Designing a minibinder against an archaeal TATA-box binding protein

The surface this binder covers is a stretch of beta sheet and its neighboring loops on the TATA-box binding protein (TBP) of Candidatus Micrarchaeota. The strands display valine, isoleucine and phenylalanine among small polar side chains, while the loops add proline, another phenylalanine and several polar or charged residues. The binder is a helical protein of 92 residues.

Target sequence: MVKAKNPKKVSKSKPVAKESVKERGNSSLDNPKINIQNIVVSADLHATIDLYSLSKDVKAVDYEPEQFPGAIFRVPESKAIILFKNGKMICTGSKTEKEVKEVLDYVSKVVSKFVVSLN

Starting binder sequence: DEEIETLLRYVRRGIRQIERGEGSKEKNEEKIQDGLLGLRQLADEMTKEDAREAKRLAKKAIRKAKKKGIDISEIYSIYLQALKKLEEVINN

The two are predicted to dock like this:
């Protein structure tokens, strides 16, 4: 079983617009709508992963190590997940913390059978 | 080493594809993004020599993408993050 730990420091926000108008009171103009378009999450599974076996058994995973060192998970909704053999991974395209958690849980679950060693 | 060498080769190929006007702008953007993410994530495993080359390639990738009209707005922060990690390796 892969021990999927939340990363020590996860960059989860790249806000499109974030304004703080602290002295204007409580009108809706003091609290602009924020549409987060892309959260980039860096995570470490603390495990060495057999990417070849993963890609062979999981059709959503593309791994061509002669071309690119990471396994790429094909996911919908403009998300990209890249996982490296050393257990480090990046997820882009999430818009909420809930989506981030769902992606990390998904990856941990899928990868658990392909852990070669824990780090 | 082999992973780092493969990653640098991947970035170089993406740059050449852009220079030759091959592929769609969307596919070229995706390829540059994946390369930059890889550079960011594997920087700590690089030698100083490889990190210097990676930094040169990252800068070149952004410059060539802009010159060819590829919208780099969504990947620019990833580029800056990669540069920061690479500079930490070079200066450490």

All structures and outcomes here are computed, so statements about binding describe a predicted interface that no experiment has tested. Each step makes one or more mutations in the best binder so far, called the reference, and is compared with it. The starting design is the first reference.

Step 1. What does p.Ile78Val do in helix 4?

Prediction: The variant ranks about the same, and the reference stays. Binder Ile78 only grazes target Val40, and the shorter valine makes no lasting contact with the target. So marginal a touch apparently contributes little in this design.

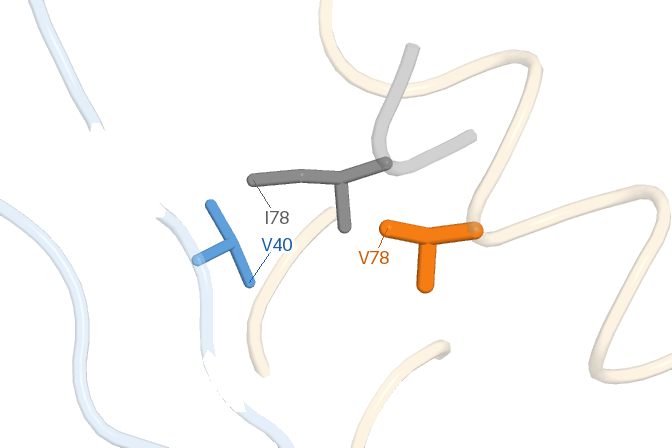
The p.Ile78Val site beside target Val40, with the old side chain in gray, the new one in orange and the target in blue. These views use one predicted model apiece and draw its polar contacts as dashes; the discussion ignores those that don't recur across predictions.

Step 2. How does p.Lys55Arg, in helix 3, affect the ranking?

Prediction: It makes no real difference and is not kept. Neither lysine nor arginine has a steady target contact here, and the positive charge is conserved. Elsewhere, binder Gln41 stops packing against target Lys88, at no evident cost.

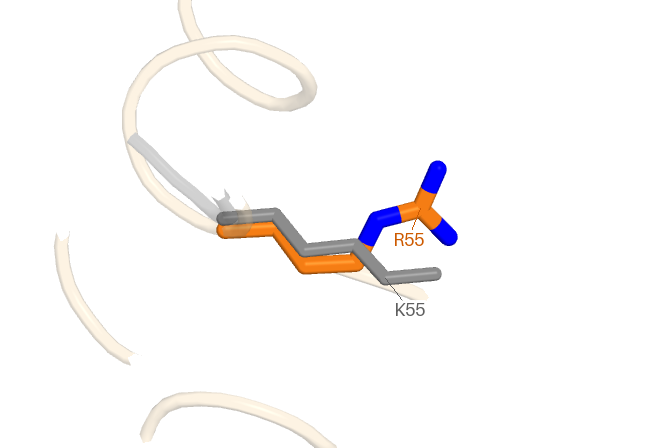
The p.Lys55Arg site, with no target residue near enough to draw.

Step 3. What follows from p.Gln33Arg + p.Asp44Lys, both in helix 2?

Prediction: The pair ranks worse and is dropped. Binder position 33 trades a faint contact with target Thr92 for faint ones with target Glu77 and Ala80. Binder Asp44 lies just within reach of target Lys88, whereas Lys44 has no steady partner, perhaps because like charges repel. Binder Gln41 also loses its hydrogen bonds to target Ser42 and the Met89 backbone. Either mutation could be responsible.

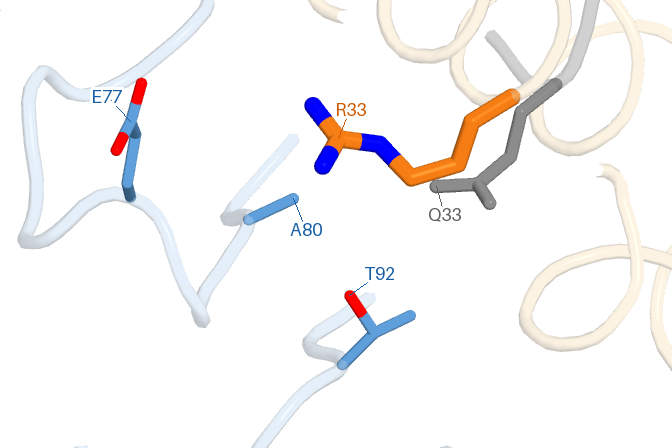
The p.Gln33Arg site with target Glu77, Ala80 and Thr92.

Step 4. How does the design fare with p.Leu37Arg in helix 2?

Prediction: This is a large predicted loss, so the reference stands. Binder Leu37 rests on target Ile82, Ile90 and Thr92, a largely nonpolar patch of the sheet. With arginine there, the binder cannot be placed reliably. A plausible reading is that, in this sequence background, nothing offsets the cost of bringing a charge onto that patch.

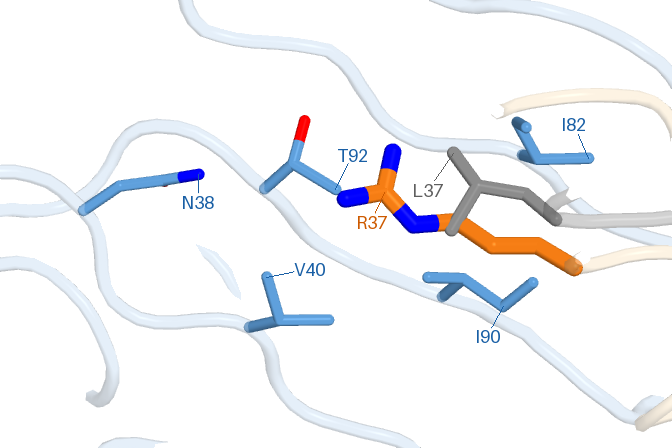
The p.Leu37Arg site with target Asn38, Val40, Ile82, Ile90 and Thr92.

Step 5. What is the effect of p.Glu74Ser in a binder loop?

Prediction: The ranking is essentially unchanged, and the mutation is left behind. Binder Glu74 brushes target Lys14, and Ser74 brushes target Lys22 instead. Neither fleeting contact seems to matter much.

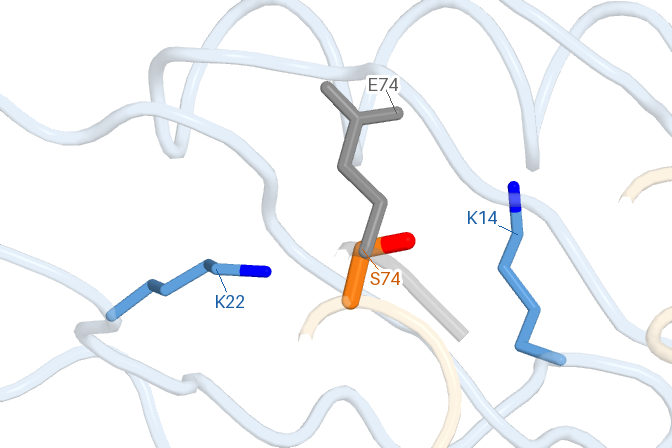
The p.Glu74Ser site with target Lys14 and Lys22.

Step 6. Where does p.Gln41Glu + p.Glu45Asp, in helix 2, leave the design?

Prediction: It comes out about level with the reference, which is retained. Like the glutamine it replaces, binder Glu41 lies against target Phe84, Lys88 and Ile90, but it lacks the hydrogen bonds to target Ser42 and the Met89 backbone. Binder Asp45 preserves the hydrogen bond to target Asn86, although the binder shifts. This suggests that packing at position 41 may matter more than its polar bonds.

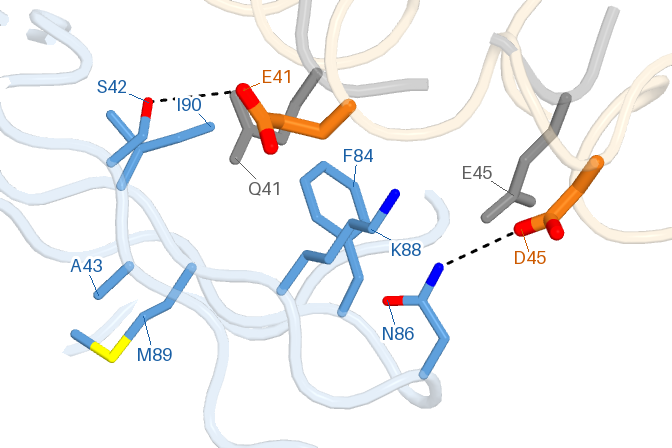
The p.Gln41Glu + p.Glu45Asp sites with target Ser42, Phe84, Asn86, Lys88, Met89 and Ile90.

Step 7. What happens when helix 1 receives p.Glu3Gln + p.Thr6Tyr?

Prediction: The variant is predicted to bind far more weakly and is discarded. Binder position 3 leaves target Pro69 to lie against target Lys85 and hydrogen bond to its backbone. Binder position 6 moves from target Gln67 and Phe68 to Pro65 and Glu66. The whole binder shifts, and its Asp34 loses contact with target Ile82. The bulky tyrosine may not fit where threonine sits, though its effect is not isolated.

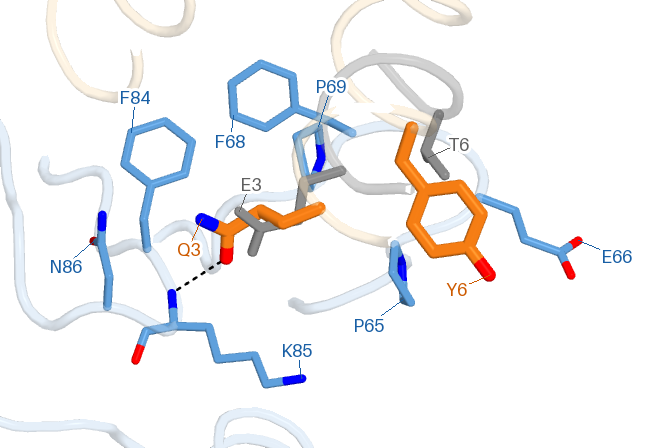
The p.Glu3Gln + p.Thr6Tyr sites with target Pro65, Glu66, Phe68, Pro69 and Lys85.

Step 8. How does p.Tyr10Leu + p.Leu37Phe + p.Leu42Tyr + p.Ser73Val compare with the reference?

Prediction: It ranks far worse, and none of it is kept. In the reference, binder Tyr10 in helix 1 meets target Phe68. In helix 2, binder Leu37 covers target Ile82, Ile90 and Thr92, and binder Leu42 meets target Phe84. The binder's loop residue Ser73 merely skims target Lys14. The variant has no dependable placement, possibly because reshaping several packing side chains at once spoils the fit.

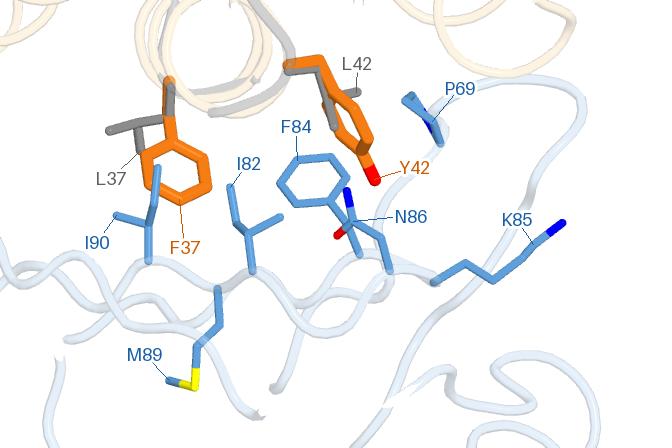
The p.Leu37Phe + p.Leu42Tyr sites, with the variant laid onto the reference pose, near target Pro69, Ile82, Phe84 and Ile90.

Step 9. What comes of p.Glu45Tyr in helix 2?

Prediction: The mutation is computed to be unfavorable, so glutamate stays. Binder Tyr45 still hydrogen bonds to target Asn86 and adds packing against target Lys88, so the contacts do not explain the loss. A negative charge may be useful near that lysine, which would fit the tolerance of aspartate in step 6.

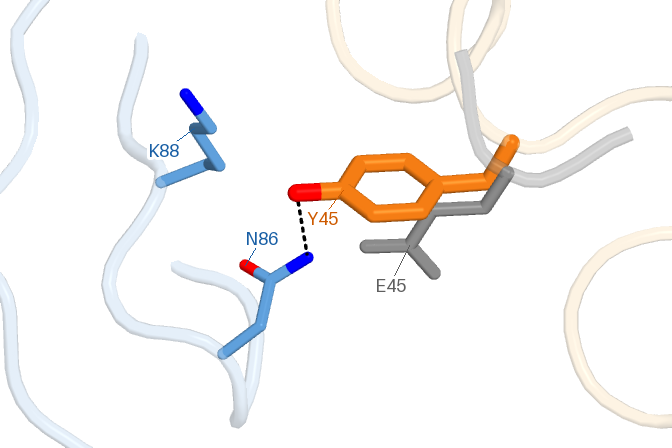
The p.Glu45Tyr site with target Asn86 and Lys88.

Step 10. What does p.Arg40Tyr do in the same helix?

Prediction: The variant ranks better and becomes the reference. Binder Arg40 hardly reaches target Val40, Ser42 and Ile90, whereas Tyr40 settles against Ser42 and Ile90. An aromatic ring probably covers this uncharged part of the sheet better than a flexible, charged chain does.

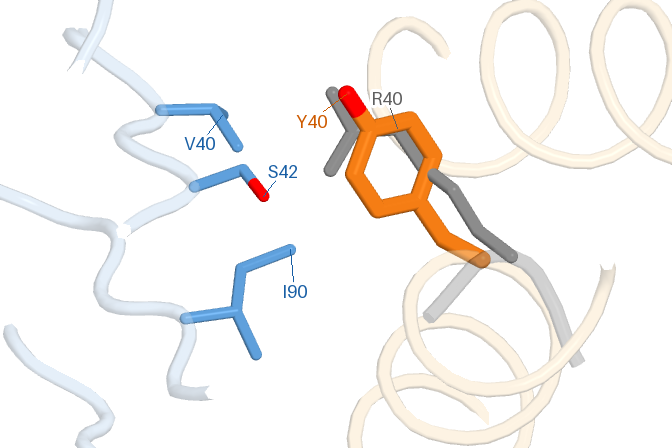
The p.Arg40Tyr site with target Val40, Ser42 and Ile90.

Step 11. How does the new reference respond to p.Leu7Glu in helix 1?

Prediction: Binding is predicted to be much weaker, and leucine is retained. Binder Leu7 lies against target Phe68 and Pro69, and the glutamate variant yields no trustworthy complex. Those nonpolar rings likely offer a carboxylate nothing in return for the water it must shed.

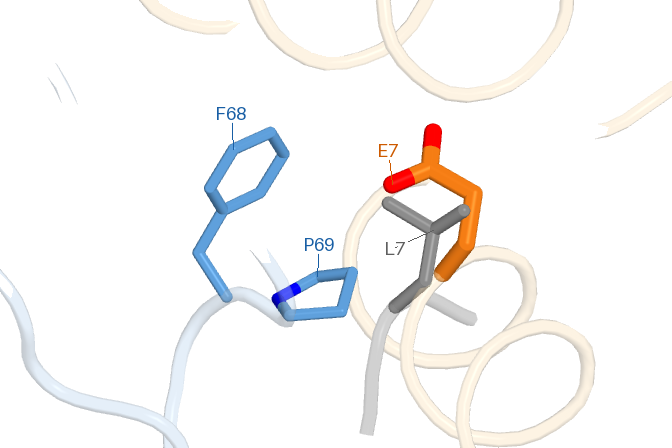
The p.Leu7Glu site with target Phe68 and Pro69.

Step 12. What results from p.Leu7Val + p.Gly35Asp, in helices 1 and 2?

Prediction: The pair is computed to be strongly unfavorable and is set aside. Binder Leu7 contacts target Phe68 and Pro69, and binder Gly35 just touches the same Phe68. No reliable arrangement emerges for the variant. Valine may fall short of the target loop, or aspartate may crowd the ring with a charge, and the two cannot be told apart here.

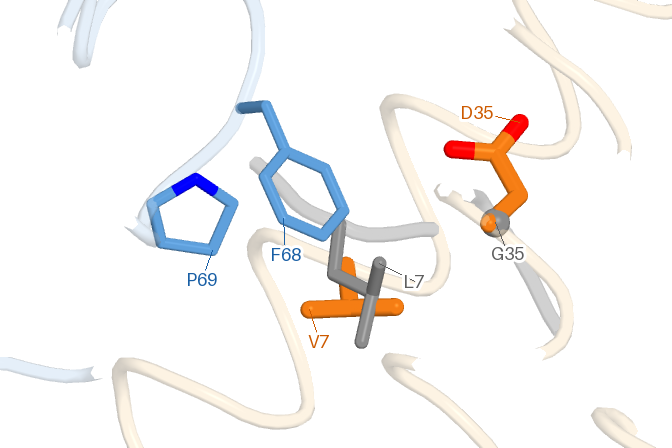
The p.Leu7Val + p.Gly35Asp sites with target Phe68 and Pro69.

Step 13. Where does p.Thr6Tyr + p.Gln33Leu + p.Leu37Tyr + p.Ser77Trp rank?

Prediction: It ranks far worse, leaving the reference as it is. As in step 7, binder Tyr6 sits on target Pro65 and Glu66 instead of Gln67 and Phe68, and the binder is displaced. Binder Leu33 loses glutamine's light contact with target Ala80 and Thr92, while binder Tyr37 holds target Ile90 and Thr92 but gives up Ile82. In helix 4, binder position 77 goes from grazing target Lys18 to packing against target Val40.

Elsewhere, binder Asp44 gains a salt bridge to target Lys88 and binder Glu45 packs against target Asn86. However, binder Tyr40 leaves target Ile90, and the binder's own Lys85 approaches the like charge of target Lys88. The repeated displacement casts suspicion on Tyr6 without proving it responsible.

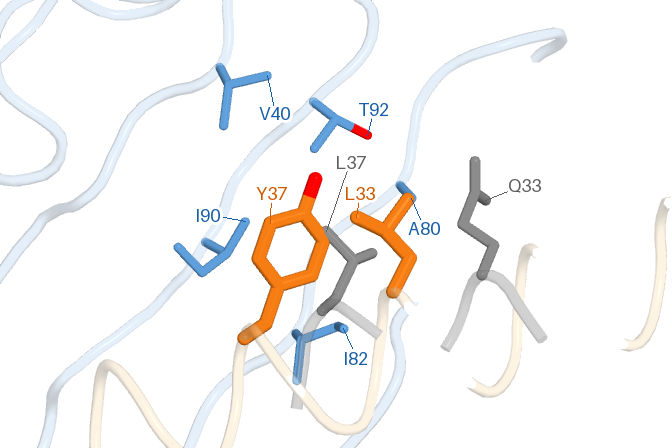
The p.Gln33Leu + p.Leu37Tyr sites with target Val40, Ala80, Ile82, Ile90 and Thr92.

Step 14. What is the effect of p.Thr6Ile + p.Gly38Ala, in helices 1 and 2?

Prediction: This is a predicted gain, and both mutations join the reference. Binder Ile6 keeps threonine's contacts with target Gln67 and Phe68, using a more nonpolar side chain. Binder Gly38 scarcely meets target Phe84, but Ala38 packs against both Phe68 and Phe84. Binder Arg13 also picks up a hydrogen bond to the backbone of target Gln67. Alanine may fill a small gap and steady the helix, though neither mutation can be credited alone.

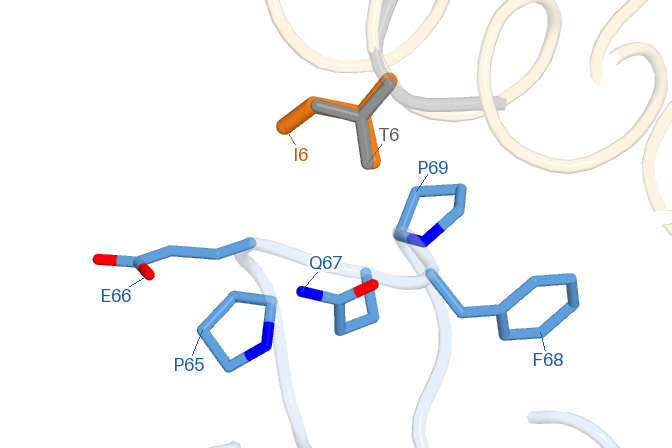
The p.Thr6Ile site with target Pro65, Glu66, Gln67, Phe68 and Pro69.

Step 15. How does the design fare with p.Leu37Arg + p.Gln41Met + p.Glu74Gln + p.Ile75Val?

Prediction: It is predicted to bind more tightly and becomes the reference. Binder Arg37 keeps leucine's contacts with target Ile82, Ile90 and Thr92, extends to Ala80 and hydrogen bonds to Thr92. Binder Met41 gives up glutamine's hydrogen bonds and lies against target Phe84, Lys88, Met89 and Ile90. In the binder loop, Glu74 has no steady partner, but Gln74 packs against target Thr92 and hydrogen bonds to it and to the backbone of target Ser78, while its own backbone bonds to target Asn38. Binder position 75 has no lasting target contact before or after.

Binder Glu3 also gains a salt bridge to target Lys85, binder Ile6 reaches target Glu66, and binder Ile78 settles on target Val40, while binder Arg13 loses its bond to the target backbone. The contrast with step 4 suggests that arginine at position 37 depends on its surroundings, although which other mutations accommodate it is unresolved.

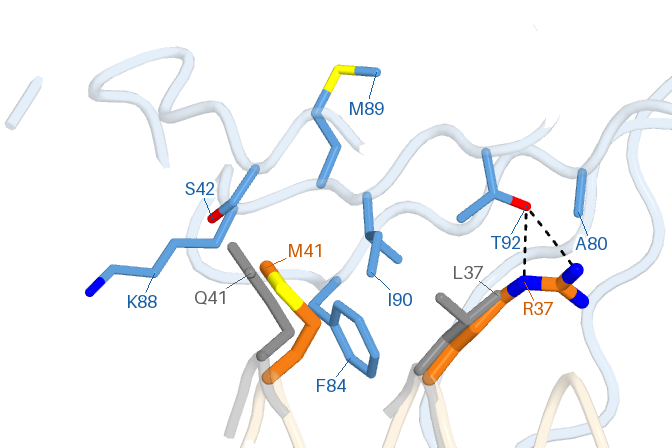
The p.Leu37Arg + p.Gln41Met sites with target Ser42, Ala80, Phe84, Lys88, Met89, Ile90 and Thr92.

Step 16. What follows from p.Ile6Phe + p.Leu7Ile + p.Met41Tyr + p.Ser77Tyr?

Prediction: The outcome is a large predicted loss, and the reference is unchanged. Before mutation, binder Ile6 and Leu7 cover the target loop from Glu66 to Pro69, binder Met41 rests on the sheet around target Phe84 and Ile90, and binder Ser77 skims target Val40. The variant cannot be positioned with confidence. Rigid rings at positions 6 and 41 may be too bulky, but any of the mutations could contribute.

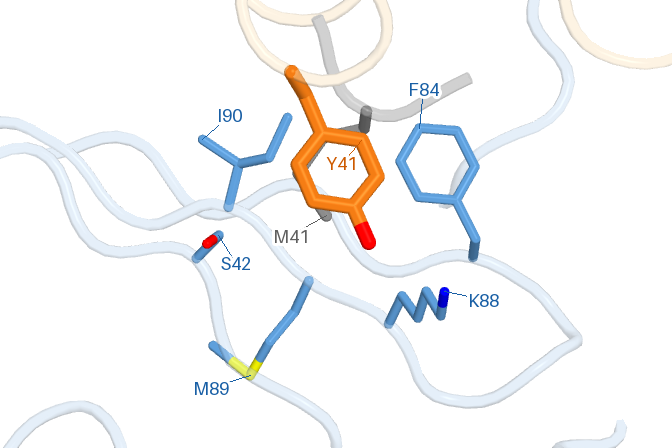
The p.Met41Tyr site with target Ser42, Phe84, Lys88, Met89 and Ile90.

Step 17. What does p.Arg37Ser do in helix 2?

Prediction: The variant ranks worse, so arginine stays. Binder Ser37 retains only target Ile90, losing Ala80, Ile82 and Thr92. Binder Gln74 loses its hydrogen bonds to target Ser78 and Thr92, as does binder Glu45 to target Asn86. New bonds from binder Gln33 to target Thr92 and from binder Arg13 to the backbone of target Gln67 do not make up the difference. Arginine's length seems both to cover the sheet and to support nearby contacts.

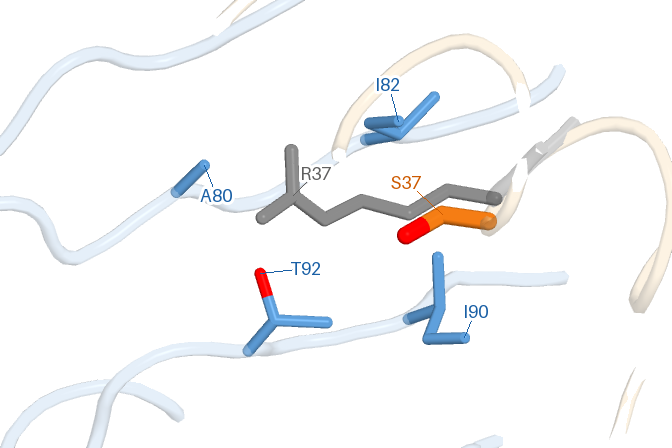
The p.Arg37Ser site with target Ala80, Ile82, Ile90 and Thr92.

The best design overall comes from step 15 and carries p.Thr6Ile + p.Leu37Arg + p.Gly38Ala + p.Arg40Tyr + p.Gln41Met + p.Glu74Gln + p.Ile75Val. It ranks far better than the start, and its interface is predicted with confidence.

Final binder sequence: DEEIEILLRYVRRGIRQIERGEGSKEKNEEKIQDGLRALYMLADEMTKEDAREAKRLAKKAIRKAKKKGIDISQVYSIYLQALKKLEEVINN

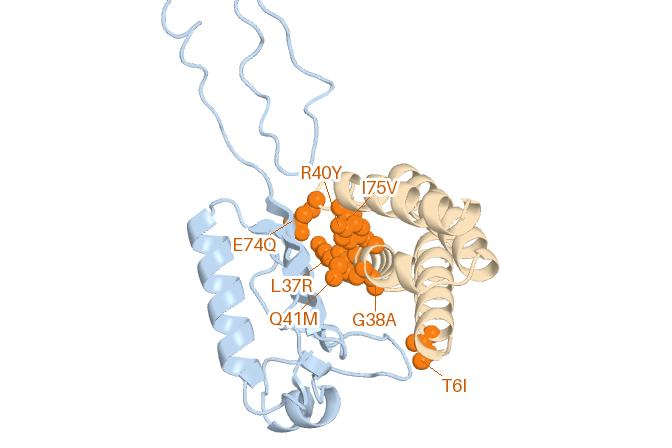
The final complex, with the target in pale blue, the binder in pale orange and side chains that differ from the start as orange spheres.

The predictions favor a binder that covers this target's nonpolar sheet and adjoining loop with closely fitting side chains. Around target Phe68, Pro69 and Phe84, that means aliphatic residues at binder positions 6, 7 and 42, tyrosine at 10 and a small alanine at 38, with binder Asp34 lying against target Phe68 and Ile82. Around target Ile90, they favor tyrosine at binder position 40, a flexible chain such as methionine at 41, and enough length at 37 to reach target Ile82 and Thr92. Leucine serves there in the starting design, and arginine only in the later background.

Polar contacts border this core in the favored design: binder Glu3 with target Lys85, an acidic residue at binder position 45 with target Asn86, and binder Gln74 with target Asn38, Ser78 and Thr92. The predictions argue against glutamate at binder position 7, serine at 37 and tyrosine at 45. Less certainly, since these appear only in combinations, they also disfavor aspartate at 35 and aromatic rings at 6, 37, 41 and 42.